# Editing a minibinder against ribosomal protein L7Ae

The target was ribosomal protein L7Ae from Selenomonadaceae.

Target sequence: MKDEKIVNLLSMAQRAGRVASGDTAAREAFSGHKAKCVILARDAAEDTKKLYRNMAEKAGIPVYEAMDKESLGNAIGKAQRAAAVLLDRGFSDALKKRLESNQ

Starting binder sequence: MSIEEIFERLSSAKSDAELIDILEELAETLNASEFRQLMMRAAKKGKRRVFKYLYYYYISMVD

Co-folded model of the target and the binder:
């Protein structure tokens, strides 16, 4: 019932160095063409969601809404985070699979 | 399950997502030394994809 599998996946991706979070790191990931998907916290501000969706659309990568800012931040060893960017296609595909299983 | 059997399971994964599913399961039961043995086998057999994700899970264990 909880997002435990998603949290575990994101924690692993962070420890592997395959997560960018925070505006500077995220923008660098997009400009370097390293972004593979975006995770938006469900309670992220609408302007924040619009910003990341626009960057993701230009990059041709998916956006997933999952978790909340507290859970997303905690999963990657940070304070609250409105968004995170996965830098590895395998972790991105694994996230998609977990979200589809939760329906 | 032997290291050989585990390696064959990893090598038979049909997608990166399936490989990650298997590795998350293994991370609950195998130690860092066993992951290193799997990495060495993957490197010897030229299984770059398997090696990459084994490495990701291995470095999380030695942190």

All structures here were modeled, and every effect on binding is a prediction drawn from them rather than a measurement.

## 1. Y57K

Y57, in helix 4 of the starting binder, rested against target M12. Y57K left the binder a much stronger one in the prediction, and this variant became the current lead.

K57 still lay against M12, so the contacts did not explain the gain. One possibility is that the flexible hydrocarbon stem of lysine fitted beside the methionine more easily than a rigid aromatic ring.

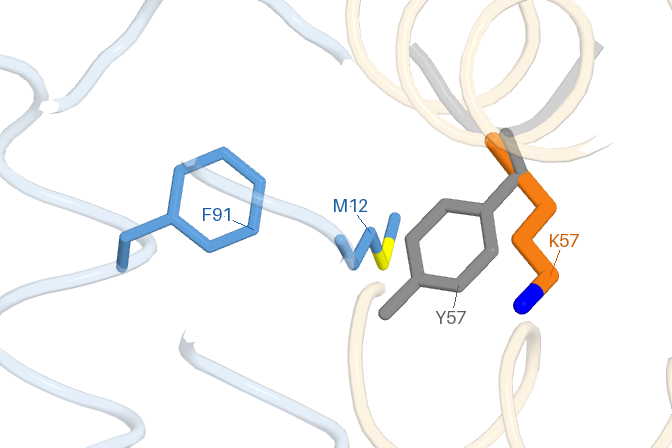
Y57K near target M12 and F91, with the old side chain in gray, the new one in orange and target residues in blue. These views use one predicted model apiece and draw its polar contacts as dashes; the text counts only contacts that most of the models share.

## 2. D21E

D21, in binder helix 2, formed salt bridges with target K97 and R98. The computed call for D21E was that binding went sharply down, and the edit was dropped.

E21 kept the bridge to R98 but lost K97. The charge was unchanged, so the extra methylene probably moved the carboxylate away from the spot where it could serve both basic residues.

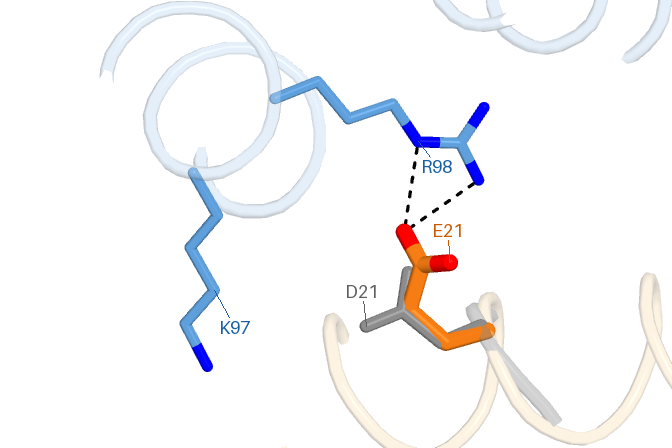
D21E with target K97 and R98.

## 3. S60D

S60, in binder helix 4, sat against target M12 and R15 and hydrogen-bonded to R15 through its own backbone. With S60D engineered into the binder, the target was predicted to find it a looser partner, so serine stayed.

D60 still touched both residues and gained a salt bridge with R15, but the backbone hydrogen bond disappeared. The new charge pair apparently did not repay the loss of the close approach that a small side chain allowed.

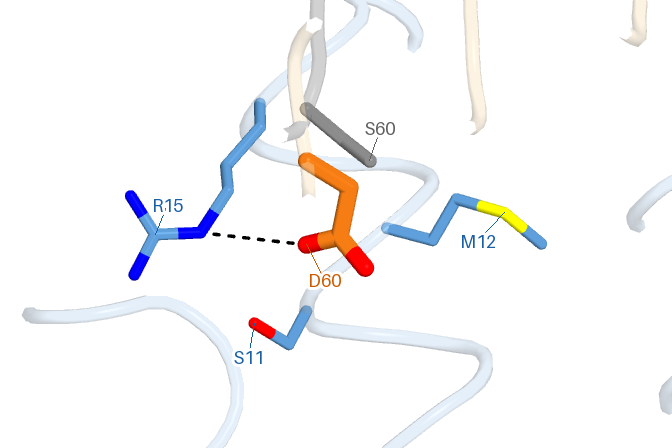
S60D with target S11, M12 and R15.

## 4. A17Q

A17, in binder helix 2, nestled against target D93 and A94. In the computational screen, A17Q was predicted to weaken binding, and it was not kept.

Q17 retained those contacts and also reached K97, while neighboring binder D16 lost touch with target G90. The longer side chain may have pushed this end of the helix off a surface that alanine met closely.

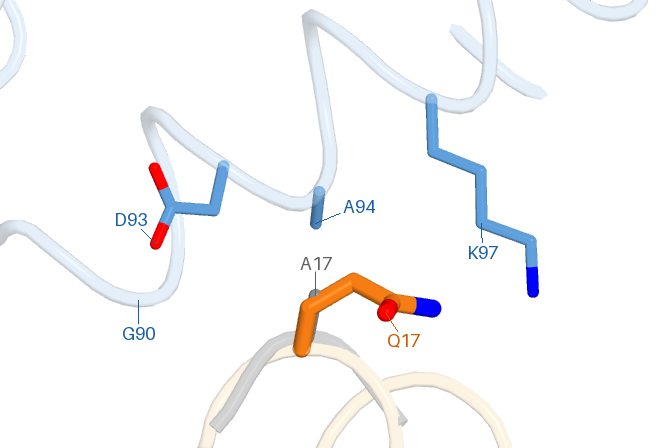
A17Q with target G90, D93, A94 and K97.

## 5. S60N

This edit put a neutral amide in place of binder S60, which touched target M12 and R15 and made a backbone hydrogen bond to R15. S60N left the binder a much weaker one in the model and was discarded.

N60 touched only M12. Asparagine is about the size of aspartate and may have crowded the site similarly, without a salt bridge to soften the loss.

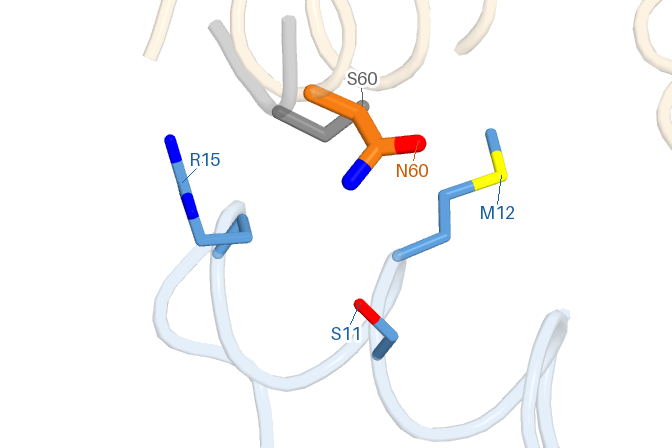
S60N with target S11, M12 and R15.

## 6. I59V

I59, in binder helix 4, leaned on target A16. For I59V, the predicted call on binding was essentially flat, and the current lead kept isoleucine.

V59 maintained the A16 contact. Both side chains are branched and hydrophobic, and the extra carbon of isoleucine seemed to contribute little here.

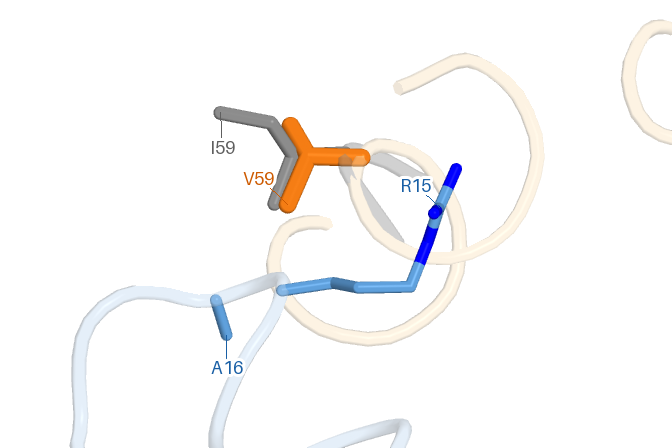
I59V with target R15 and A16.

## 7. D63N

D63, the binder's C-terminal residue, lay in a loop and only grazed target R15. Once D63N was built in, the target was expected to find the binder a tighter partner. This variant became the current lead, carrying Y57K+D63N.

N63 hydrogen-bonded to R15 through its own backbone and also bonded to the backbone of R15. Binder S60 no longer rested against that arginine, though it kept its hydrogen bond. A neutral amide, which can donate hydrogen bonds, may have suited this spot near the target backbone better than a carboxylate.

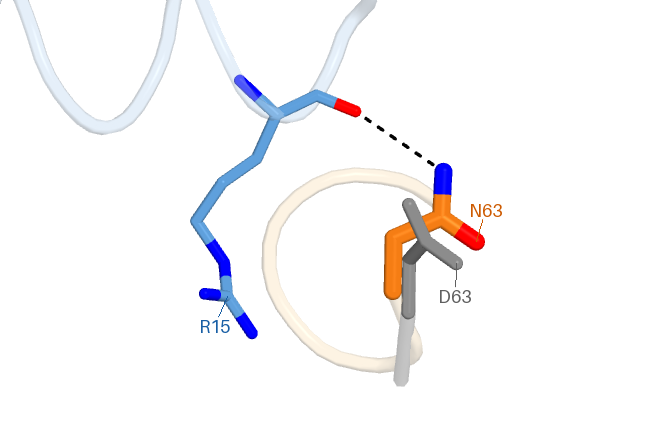
D63N with target R15.

## 8. K45E

K45, in binder helix 3, had no lasting contact with the target. The screen predicted that K45E would leave binding about unchanged, and the edit was not adopted.

E45 did not engage the target either. This far from the interface, even a charge reversal appeared to matter little.

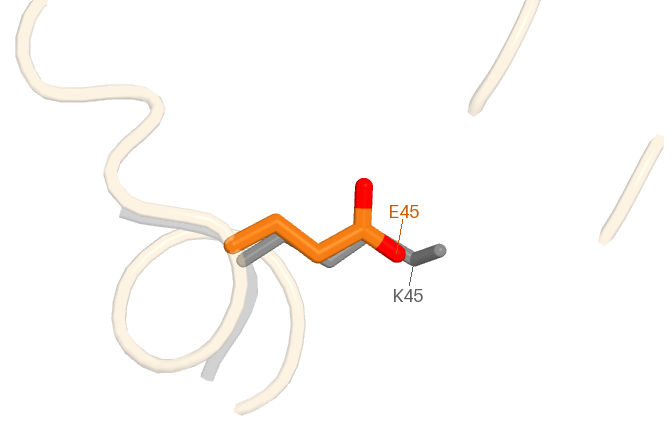
K45E, with no target residue near enough to be drawn.

## 9. S60L

In the current lead, binder S60 touched target M12 and held its backbone hydrogen bond to R15. S60L left the binder a far weaker one by prediction, and serine was retained.

The variant could not be placed reliably on the target, so no new contacts could be assigned. With acidic, neutral polar and hydrophobic replacements all faring worse, the simplest inference was that the site had little room for anything larger than serine.

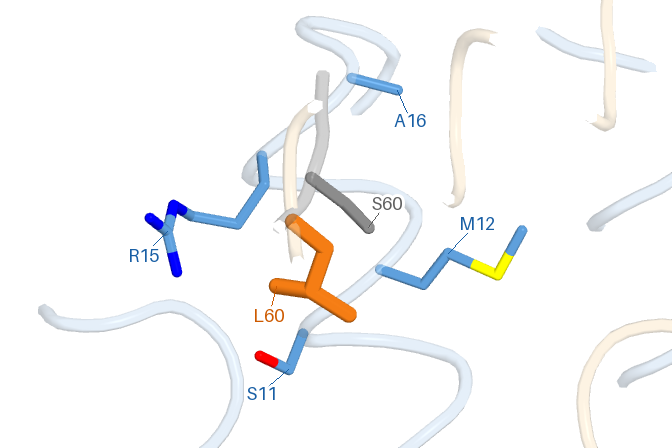
S60L with target S11, M12, R15 and A16.

## 10. E24R

E24, in binder helix 2, had formed a salt bridge with target R98 in the starting design, but in the current lead it only brushed N8, M12 and R98. The modeled call for E24R was that binding fell steeply, and the edit was dropped.

Modeling gave no dependable arrangement of the complex. A long, positively charged side chain may have been too bulky for the site and may also have been repelled by R98.

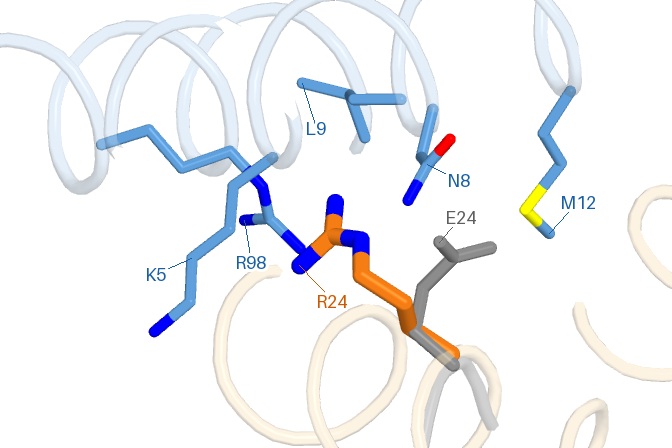
E24R, overlaid on the earlier design's pose, with target K5, N8, L9, M12 and R98.

## 11. K52M

K52, in binder helix 4, formed a salt bridge with D88 in a target loop. With K52M in place, the target was predicted to find the binder a looser partner, so lysine stayed.

M52 made only glancing contact with D88. Methionine has a similar reach but no charge, which suggested that the ion pair was the useful part of this contact.

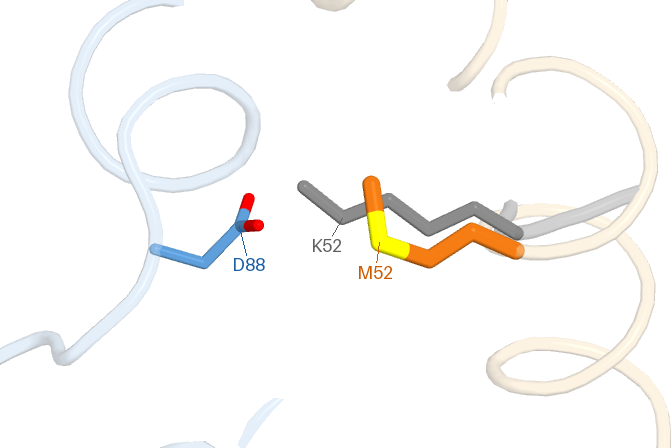
K52M with target D88.

## 12. E24Y

This variant placed an aromatic ring at binder E24, which lightly touched target N8, M12 and R98. In the screen, E24Y was predicted to weaken binding greatly, and it was set aside.

Y24 lay against N8, L9 and M12 and hydrogen-bonded to the backbone of N8 and L9. Elsewhere, binder N63 lost the hydrogen bond from its own backbone to target R15. The large, rigid ring may have won its local contacts at the expense of the binder's overall seating.

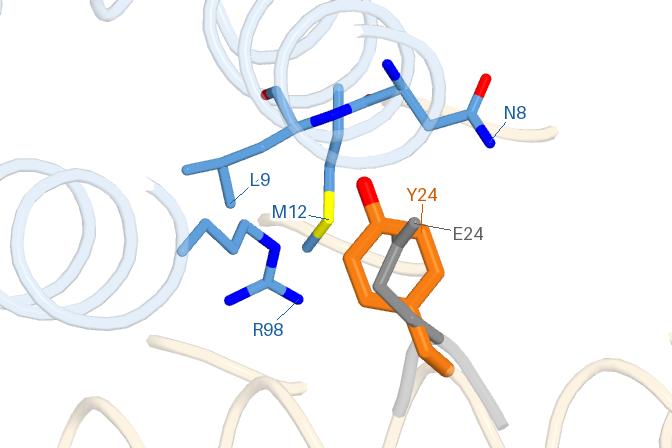
E24Y with target N8, L9, M12 and R98.

## 13. N63Q

Binder N63 was hydrogen-bonded to target R15 at the end of the chain. N63Q left the binder about equally good in the prediction, and asparagine was kept.

Q63 lost the hydrogen bonds and merely skimmed R15. Since this cost little, the earlier gain from D63N may have owed more to removing the side-chain charge than to those particular bonds.

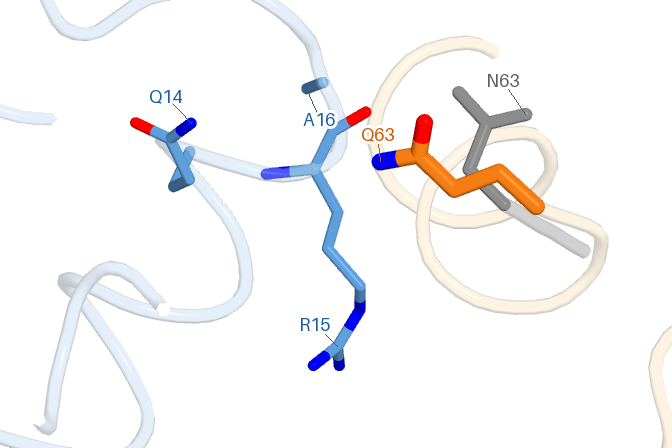
N63Q with target Q14, R15 and A16.

## 14. I20Q

I20, in binder helix 2, was seated against target G90, F91 and A94. The computed call for I20Q was a large drop in binding, and the edit was discarded.

No trustworthy binding mode emerged for this variant. Glycine, phenylalanine and alanine present a largely nonpolar surface, where a buried amide would probably have shed water without finding hydrogen-bond partners in return.

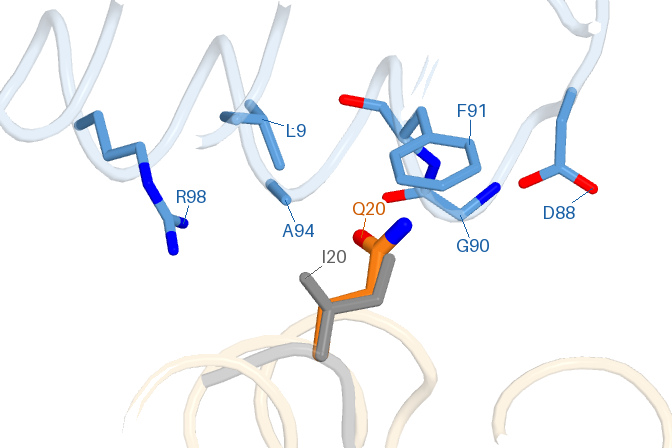
I20Q, overlaid on the earlier design's pose, with target L9, D88, G90, F91, A94 and R98.

## 15. N31T

N31 lay in a binder loop and made no consistent contact with the target. With N31T introduced, the target was expected to find the binder an essentially unchanged partner, and the current lead stood.

T31 likewise stayed clear of the target. The loop appeared to tolerate the exchange of one small polar residue for another.

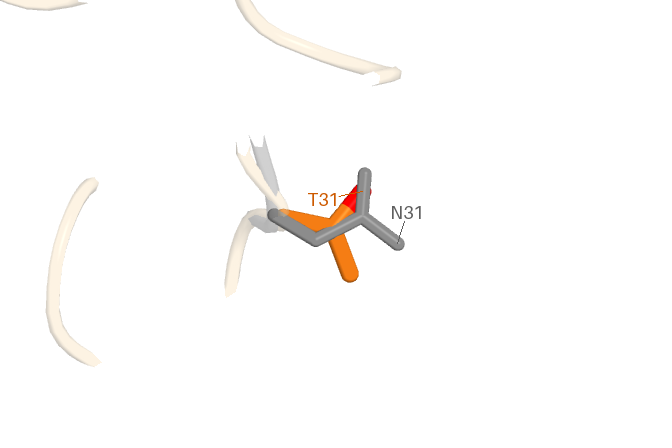
N31T, with no target residue close enough to show.

## 16. T29G

T29, in binder helix 2, had no persistent partner on the target. The screen predicted that T29G would weaken binding, and the edit was not carried forward.

G29 had no partner either, so contacts offered no explanation. Glycine tends to destabilize helices, and it may have loosened the one that presents A17, I20 and D21 to the target.

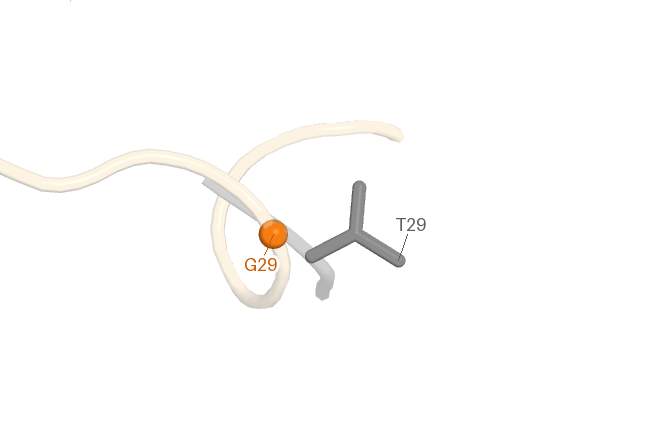
T29G, with no target residue within drawing range.

## 17. D21N

Binder D21 lay against target K97 and formed salt bridges with K97 and R98. D21N left the binder a much weaker one in the model, so aspartate remained.

N21 made only a hydrogen bond to R98. Binder A17 gained contact with K97 and binder E24 regained its salt bridge with R98, but these did not compensate. Together with D21E, this suggested that the position needed both the charge and the short reach of aspartate.

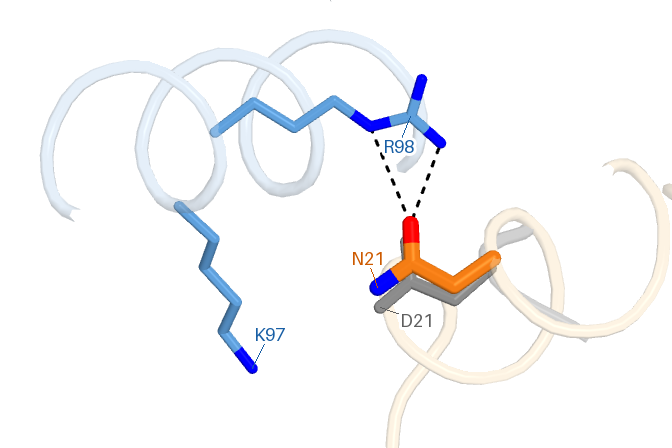
D21N with target K97 and R98.

## 18. E24L

Binder E24 still had only marginal contact with target N8, M12 and R98. For E24L, the predicted call was that binding went up, and the variant became the current lead.

L24 settled against target L9 and M12, and binder S60 recovered its close contact with R15. Leucine probably matched these nonpolar side chains better than glutamate did, while avoiding the charge of arginine and the bulk of tyrosine.

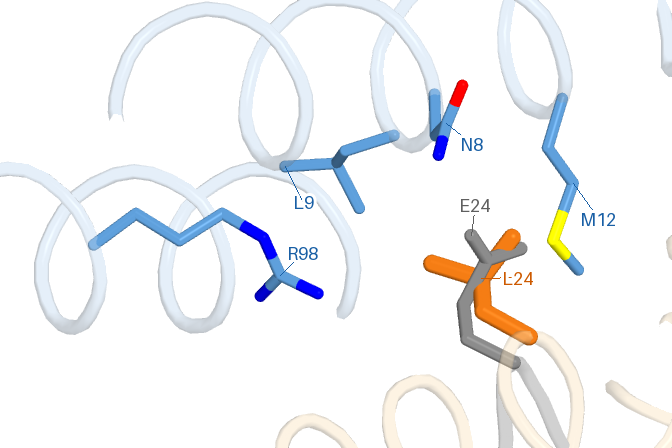
E24L with target N8, L9, M12 and R98.

## The best design and what the target favors

The best design carried E24L+Y57K+D63N. It was predicted to bind far more strongly than the starting binder, and its interface was modeled with confidence.

Final binder sequence: MSIEEIFERLSSAKSDAELIDILLELAETLNASEFRQLMMRAAKKGKRRVFKYLYYKYISMVN

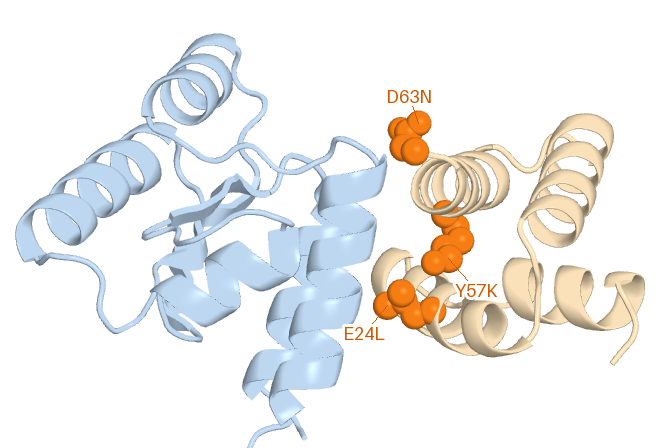
The final complex, with the target in pale blue, the binder in pale orange and the side chains that differ from the start as orange spheres.

On binder helix 2, the predictions favored a small A17 against target D93 and A94, a hydrophobic I20 against G90, F91 and A94, and a medium-sized aliphatic L24 against L9 and M12. Beside these, they favored the short, acidic D21 for pairing with both K97 and R98.

On binder helix 4, they favored a positive K52 opposite target D88, lysine over tyrosine at position 57 beside M12, and a small S60 against M12 and R15. Either isoleucine or valine served at position 59 against target A16, and a neutral amide was preferred at the terminal position 63 near R15. Binder Y53 met target D88 and G90, and binder Y56 met A16, R18 and F91. Both tyrosines remained in the interface, but neither was varied.

The predictions argued against enlarging binder positions 17 or 60, placing a polar amide at 20, lengthening or neutralizing D21, removing the charge at 52, putting arginine or tyrosine at 24, and introducing glycine into helix 2 at 29. Overall, they favored closely fitting side chains and well-placed charges over larger residues that simply touched more of the target.